Designing a minibinder against an acyl-CoA thioester hydrolase

The target is an acyl-CoA thioester hydrolase from Acetobacteraceae, or possibly one domain of it.

Target sequence: MPRHHRATYRVYYEDTDALGVMYYAQYLAYAERGRTEALRTEGASVAEMVRLHGCGFVVRHVSLDCLKPVVLDDLITVVSGVTALGGATVKLNQILERDGVAVARLEVTLACVRPNGSPTRIPQRWREVLEGMRSGE

The starting design is a minibinder of 70 residues: HKRRRLRRYRIRARRSTSFLTIVELVLAMLPPAPRGHPTLDIDFDVRSGVAFVRVRLPDETFEFLVPLAD

Co-folded model of the target and the binder:
């Protein structure tokens, strides 16, 4: 049972400035894709959660530590793990790696919400997948 | 000064504006990054039609009040 999920992406021109350096916002975008893929790979896609339960995840907090620049044509791996799981909330640590070396670290807090924005309990199947992603005991 | 400076901004956005778009607007208002590698700590809170974004850099903190309107 994996505790961390890995997803690998190529950095394209659209992600970078005129000098080929990736925009800070794109770190957040790739991190989002990585954690979304973690759920989909385990049979618990976010689209299905919306369809079956009428709820979805929104970001409440993100911390981004940029350790090294990311540039055009880099191959980065988003490594995602869960550090805390509450009734309506989940906290994740995410690492962006290039060639096995961390280039960025993120801490993310998501909340499960109804269409009106009110918190709601994470549905059981998604909770089980997220619990399987917990790092450390 | 040794203390971290605090700067505050007010930016209007549509209610439909996504988290990433709000972050892009905020990051565009920051000074160009130095050659060092900044740590960005971004708090995003949406309540009562307002998003609050705080960005902490080593020497400066920016706070953005973003009213969401249609």
């Amino acid at each position: 049972m994996p505790r961390h999920h890995r997803a690998t992406y190529r950095v394209y021109y659209e992600d970078t400035d005129a000098l080929g350096v990736m925009y800070y916002a794109q770190y957040l975008a790739y991190a989002e894709r990585g954690r979304t893929e973690a759920l989909r790979t385990e049979g618990a896609s976010v689209a299905e959660m919306v369809r079956l339960h009428g709820c979805g995840f929104v970001v409440r907090h993100v911390s981004l530590d940029c350790l090294k620049p990311v540039v055009l044509d880099d191959l980065i791996t988003v490594v995602s793990g869960v550090t805390a799981l509450g009734g309506a909330t989940v906290k994740l640590n995410q690492i962006l790696e290039r060639d096995g070396v961390a280039v960025a670290r993120l801490e993310v807090t998501l909340a499960c919400v109804r269409p009106n924005g009110s918190p709601t309990r994470i549905p059981q199947r998604w909770r089980e997948v997220l619990e399987g992603m917990r790092s450390g005991e | 000064h040794k203390r971290r400076r605090l700067r505050r901004y007010r930016i209007r956005a549509r209610r439909s504006t996504s988290f990433l778009t709000i972050v892009e607007l905020v990051l565009a208002m920051l000074p160009p990054a130095p050659r060092g590698h900044p740590t960005l700590d971004i708090d995003f809170d949406v309540r009562s039609g307002v998003a609050f974004v705080r960005v902490r850099l080593p020497d400066e903190t920016f706070e953005f009040l973003v009213p969401l309107a249609d």

The target's site comprises a strand running from Val58 to Cys66, a helical patch formed by Tyr24, Ala25, Tyr27 and Leu28, and nearby loops. At the start, the binder's second strand pairs with that target strand through backbone hydrogen bonds, while its first helix lies against the helical patch.

Every structure and binding outcome here is predicted, and none is measured. Each variant is made from the best design so far, called the parent, and a change is carried forward only if it improves on that parent.

1. L40M changes the binder's second strand, where Leu40 touches target Tyr24 and forms a backbone hydrogen bond with target Leu64. Against the parent, the variant is predicted to bind about equally well. Methionine keeps both interactions, although binder Thr39 loses its hydrogen bond to target Asp65. A flexible hydrophobic side chain of similar size seems an adequate substitute, but no more.

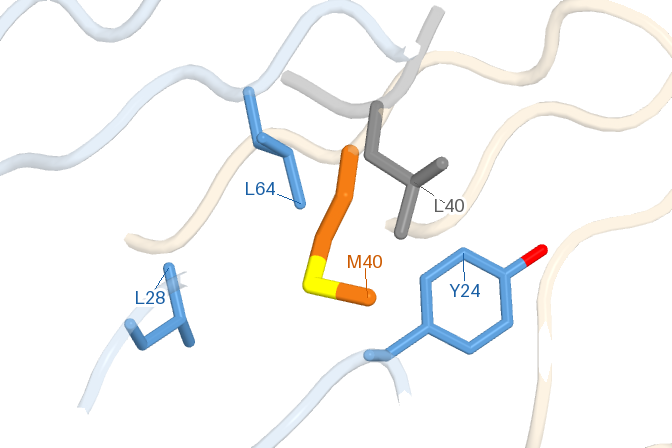
L40M beside target Tyr24, Leu28 and Leu64, with the old side chain gray, the new one orange and target residues blue. The close-ups each come from a single predicted structure, whose polar contacts are dashed; some don't hold up in repeat predictions, and the text doesn't count them.

2. I11L falls in the binder's first strand, where Ile11 has no consistent contact with the target. Should the binder carry it, affinity is expected to hold steady. Leucine makes no consistent contact either, so exchanging these isomers probably matters little to the interface.

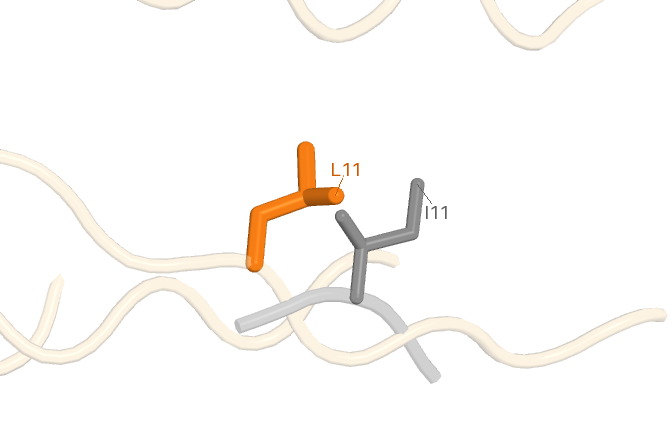
I11L, with no target residue near enough to draw.

3. P38F alters the binder's second strand, where Pro38 offers only a backbone hydrogen bond to target Cys66. The prediction is a tighter binder, and this variant becomes the parent. Phenylalanine retains the bond and nestles against target Tyr24, Tyr27, Leu64 and Cys66. Its ring probably covers hydrophobic surface that proline cannot reach. Among other shifts, binder Leu30 now meets target Tyr24, and binder His37 gains a hydrogen bond to target Asp65.

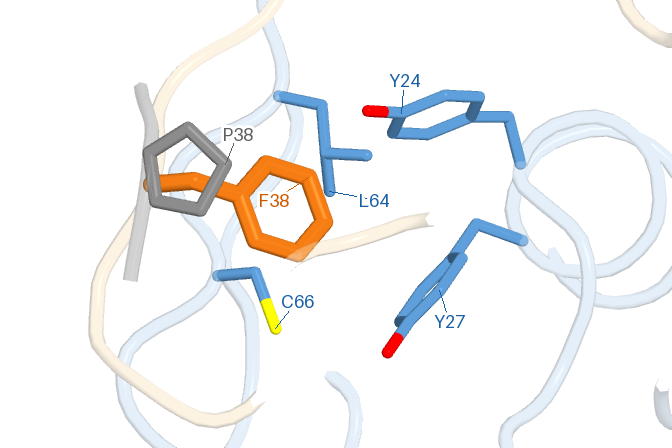
P38F with target Tyr24, Tyr27, Leu64 and Cys66.

4. H37F replaces the binder's loop residue His37, which hydrogen-bonds to target Asp65 and rests against target Leu67. In the model, this looks like a step backward. Phenylalanine touches both target residues but cannot make the hydrogen bond, and binder Ile42 and Asp43 lose their bonds to target His61. A nonpolar ring is probably a poor partner for a carboxylate, even though binder Thr39 picks up a bond to it.

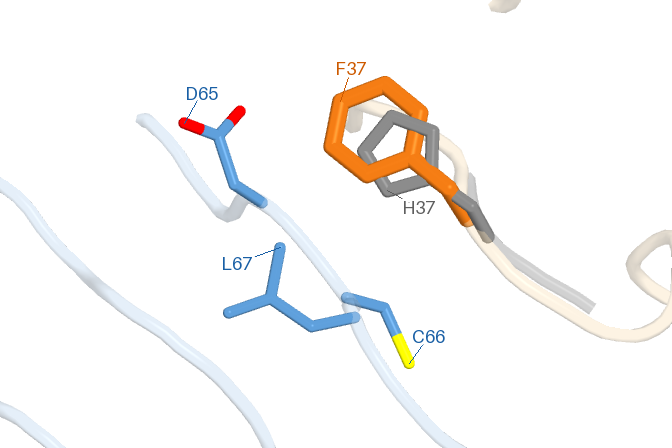
H37F with target Asp65, Cys66 and Leu67.

5. L27Y sits in the binder's first helix, where Leu27 lies against target Tyr24 and Ala25. Compared with the parent, it is predicted to leave a poorer binder. Tyrosine keeps those neighbors and also reaches target Tyr23, so the contacts do not explain the decline. The larger, more polar ring may simply fit less comfortably.

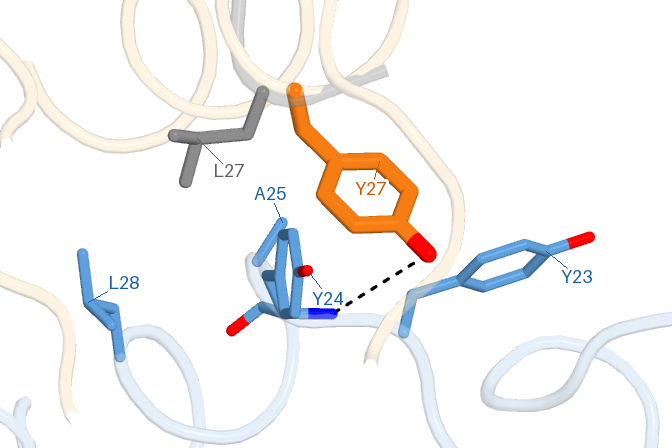
L27Y with target Tyr23, Tyr24, Ala25 and Leu28.

6. P67E lies in the binder's fourth strand, where Pro67 has no lasting target contact. With this change, predicted affinity rises, and the variant becomes the parent. Glutamate also stays off the target, so direct contacts offer no explanation. One possibility is that the binder's own strand benefits from the backbone NH and conformational freedom that proline lacks.

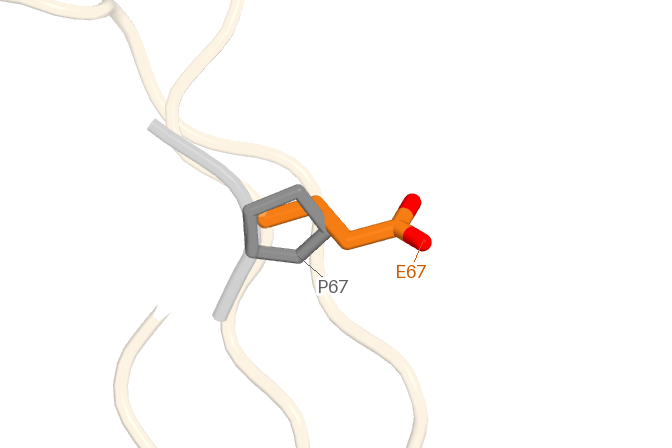
P67E, with no target residue within drawing range.

7. R35V changes the binder's loop at Arg35, which only grazes target Val21 and Pro69. The computed result is a much looser binder. Valine has no stable target contact, and binder Phe38 slips away from target Tyr27. Arginine's light touch hardly accounts for so large an effect, but its length or positive charge may help position the loop.

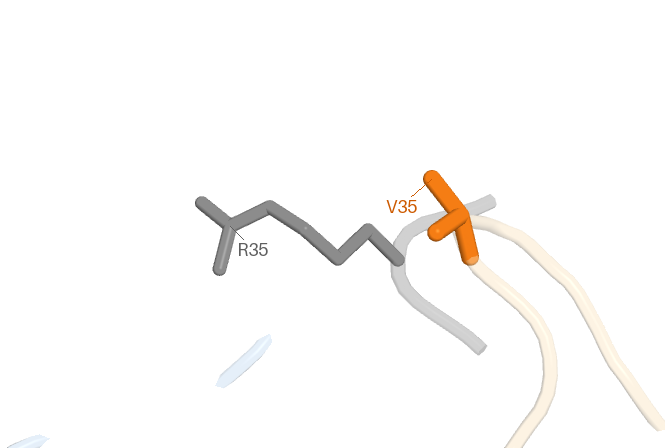
R35V, with the old binder overlaid on the new pose and no target residue close enough to draw.

8. H37L again replaces binder His37, the hydrogen-bond partner of target Asp65 and neighbor of target Leu67. As modelled, this is a large step backward. Leucine keeps only the Leu67 contact, while binder Phe38 loses target Tyr27 and binder Thr39 loses target Asp65. As with phenylalanine, the likely problem is that hydrophobic contact cannot replace histidine's polar interaction.

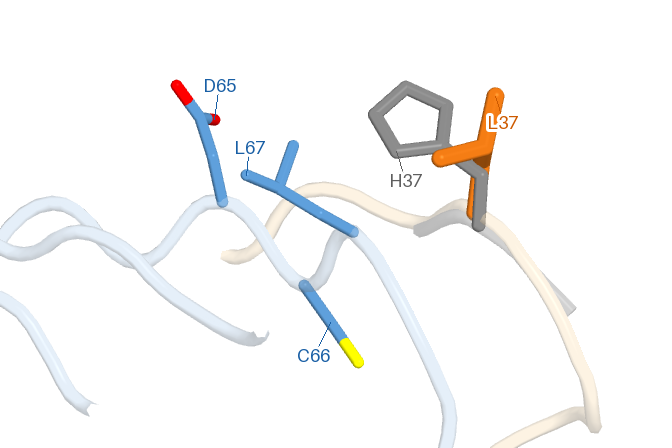
H37L with target Asp65, Cys66 and Leu67.

9. L30I modifies the loop after the binder's first helix, where Leu30 leans on target Tyr24. Against the parent, the variant is predicted to bind less well. Isoleucine makes no dependable target contact, and binder Phe38 parts from target Tyr27. Isoleucine branches closer to the backbone than leucine does, which may keep it from reaching the tyrosine.

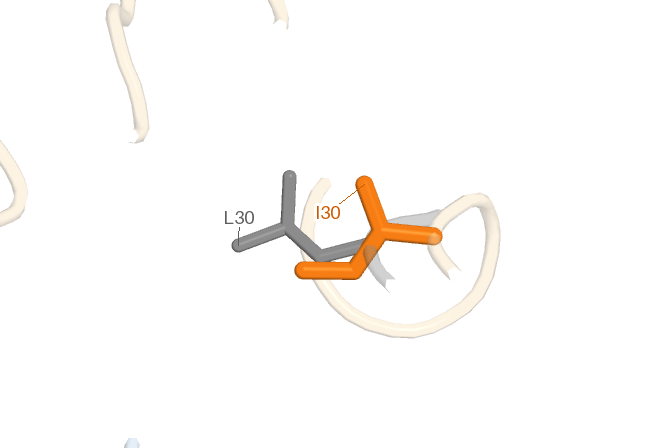
L30I, with the old binder superimposed on the new pose and no target residue near enough to show.

10. L40I returns to binder Leu40, which now touches target Tyr24 and Leu64 and still forms a backbone bond with the latter. Should the binder carry this change, its affinity is expected to rise, so the variant becomes the parent. Isoleucine keeps the same partners, while binder Phe38 loses touch with target Leu64, leaving no obvious explanation in the contacts. Branching near the backbone favors strands, and isoleucine has this feature where leucine and methionine do not. Methionine was tried in an earlier parent, however, so that comparison is imperfect.

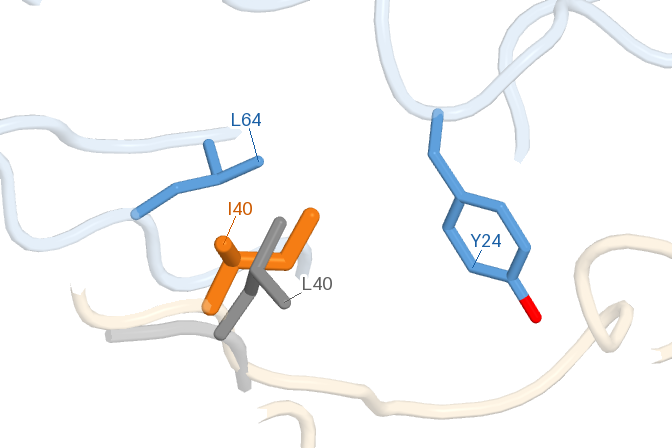
L40I with target Tyr24 and Leu64.

11. F44N changes the binder's second strand at Phe44, whose backbone pairs with target Arg60. The prediction puts this variant on par with the parent. Asparagine keeps the pairing, makes further contact with Arg60 and hydrogen-bonds to the backbone of target Val59, while binder Val23 loses target Leu28. The gains may offset the losses, or the backbone pairing may be what chiefly matters here. Phenylalanine stays.

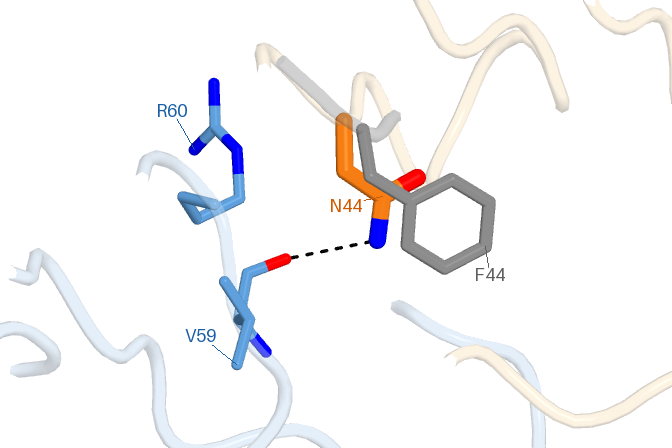
F44N with target Val59 and Arg60.

12. V46L enlarges the binder's loop residue Val46, which sits against target Gly117. In the model, it looks like a wash. Leucine merely brushes target Val58 and Gly117, suggesting that the extra carbon finds no pocket to fill at this edge of the site.

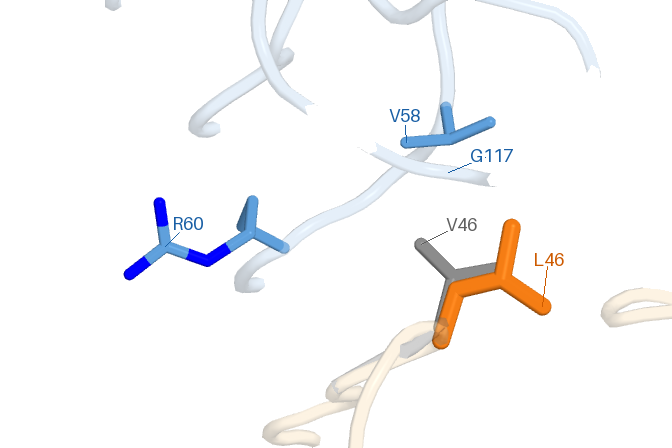
V46L with target Val58, Arg60 and Gly117.

13. I42V shortens Ile42 in the binder's second strand, whose backbone hydrogen-bonds to target His61 and Val62. Relative to the parent, binding is predicted to be essentially unchanged. Valine preserves both bonds. It shares isoleucine's preference for strands, and the missing carbon apparently contributes little.

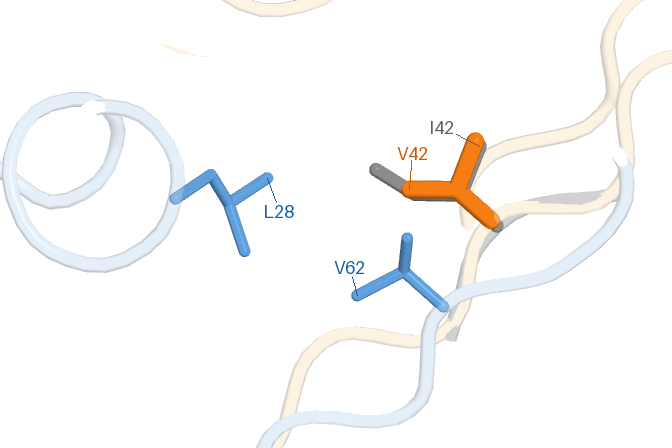
I42V with target Leu28 and Val62.

14. H37F is now tried in the parent carrying Glu67 and Ile40, where binder His37 still bonds to target Asp65 and touches target Leu67. With this change, expected affinity falls sharply. Phenylalanine retains only Leu67, binder Phe38 loses target Tyr27, and binder Asp41 switches its hydrogen bond from target Ser63 to His61. Each replacement at position 37 removes the bond to Asp65, which supports the idea that it steadies the loop and adjoining strand.

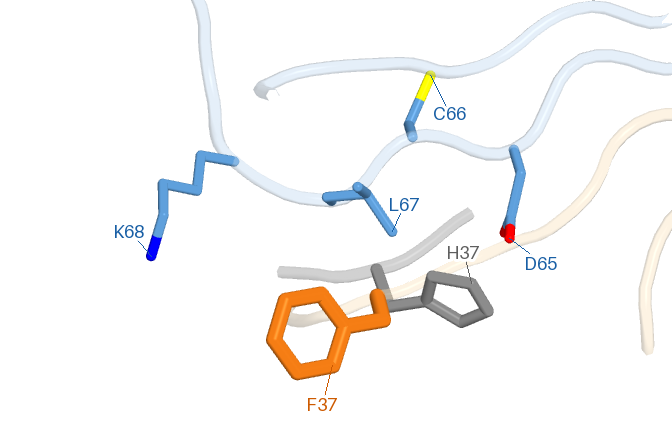
H37F with target Asp65, Cys66, Leu67 and Lys68.

15. L30I is also revisited in this parent, where binder Leu30 still rests against target Tyr24. The variant is computed to be far looser. Isoleucine again fails to engage the target, binder Pro32 and Leu57 lose their interactions with target Tyr24, and binder Phe38 loses target Tyr27. Leucine's shape probably helps organize the surrounding residues around these tyrosines.

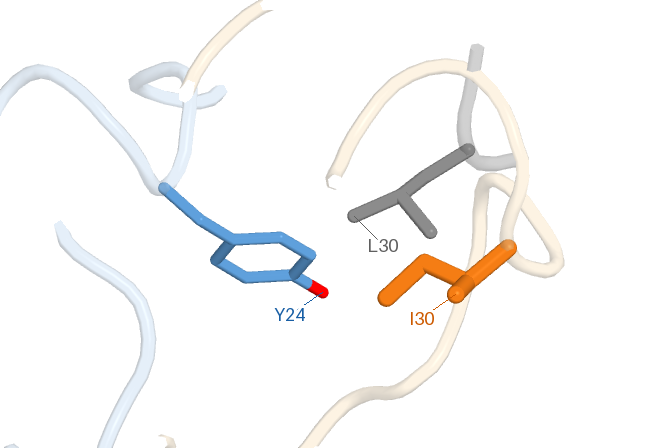
L30I with target Tyr24.

16. D43E lengthens Asp43 in the binder's second strand, a hydrogen-bond partner of target His61. The model shows a major step backward. Glutamate only skims target Arg60 and His61, and binder Asp41 shifts from target Ser63 to His61. The charge is the same, so the likely cause is that the extra methylene misplaces the carboxylate.

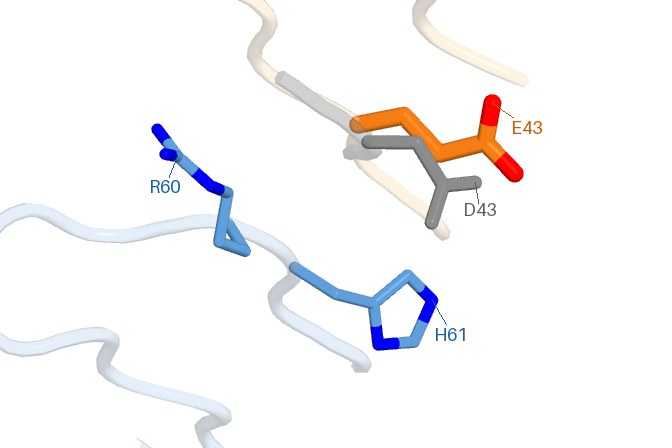
D43E with target Arg60 and His61.

17. P31I replaces the binder's loop residue Pro31, whose backbone hydrogen-bonds to target Tyr24. Against the parent, it is predicted to leave a much poorer binder. Isoleucine has no persistent target contact, and binder Leu30, Pro32 and Ala33 all lose their hold on that tyrosine, although the first helix gains contacts elsewhere. Proline's rigid ring probably sets the shape that lets this loop wrap around it.

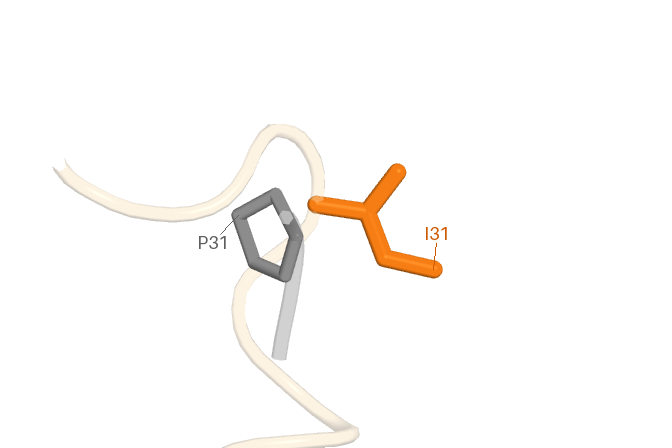
P31I, with no target residue close enough to appear.

18. D43S puts a smaller, neutral side chain in place of binder Asp43, which bonds to target His61. Should the binder carry it, affinity is expected to drop steeply. Serine makes only glancing contact with target Arg60 and His61, and binder Ile42 loses its backbone bond to that histidine. Taken with the glutamate variant, this suggests that the position needs a carboxylate at just aspartate's reach.

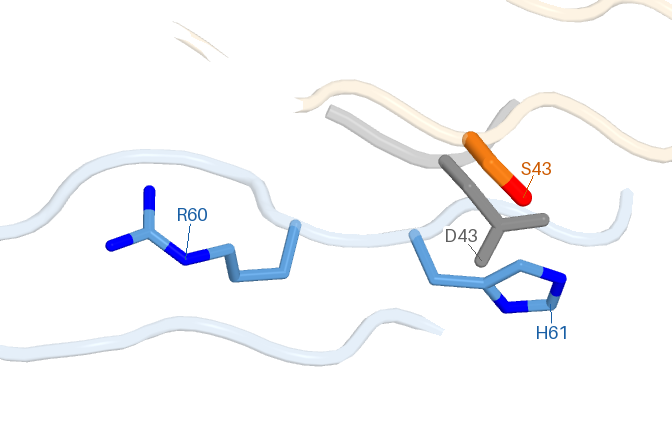
D43S with target Arg60 and His61.

19. R35D reverses the charge of the binder's loop residue Arg35, which in this parent lies against target Pro69. The prediction is a far weaker binder. Aspartate makes no lasting target contact, and binder Leu30, Pro31 and Pro32 all disengage from target Tyr24. Since neutral valine also fares badly, charge repulsion alone is an unlikely explanation. Both replacements give up the length and positive charge that may support the loop.

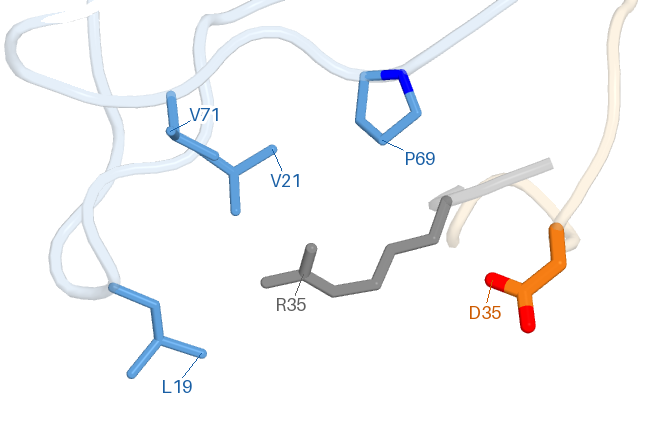
R35D with target Leu19, Val21, Pro69 and Val71.

The best design overall is variant 10, which carries P38F, P67E and L40I. It is predicted to bind far better than the starting design, and its interface is modelled with confidence.

Final sequence: HKRRRLRRYRIRARRSTSFLTIVELVLAMLPPAPRGHFTIDIDFDVRSGVAFVRVRLPDETFEFLVELAD

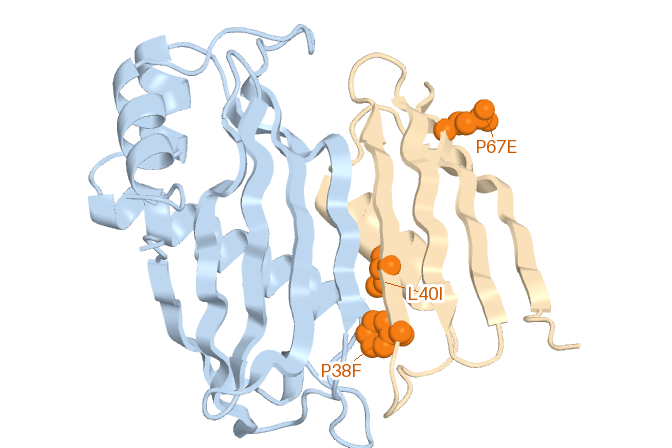
The whole final complex, with the target pale blue, the binder pale orange and side chains that differ from the start as orange spheres.

For this target, the predictions favor a binder strand paired with the backbone from target Arg60 to Cys66, together with a hydrophobic cluster around target Tyr24. On that strand, they favor phenylalanine at binder position 38, reaching target Tyr24 and Tyr27, and isoleucine at 40, against target Tyr24 and Leu64. Binder Leu27, Leu30 and Pro31 help enclose Tyr24, with the leucines apparently supplying the right shape and the proline a rigid loop.

The predictions also favor precise polar partners: binder His37 for target Asp65 and binder Asp43 for target His61. The long, positive binder Arg35 near target Pro69 is worth keeping despite its modest contact. Away from the interface, glutamate is preferred to proline at binder position 67, while positions 11, 42, 44 and 46 tolerate the changes tried without a predicted gain.

The changes to avoid in the binder, according to these predictions, are tyrosine at 27, isoleucine at 30 or 31, short side chains at 35, nonpolar ones at 37, and a longer or neutral replacement for aspartate at 43.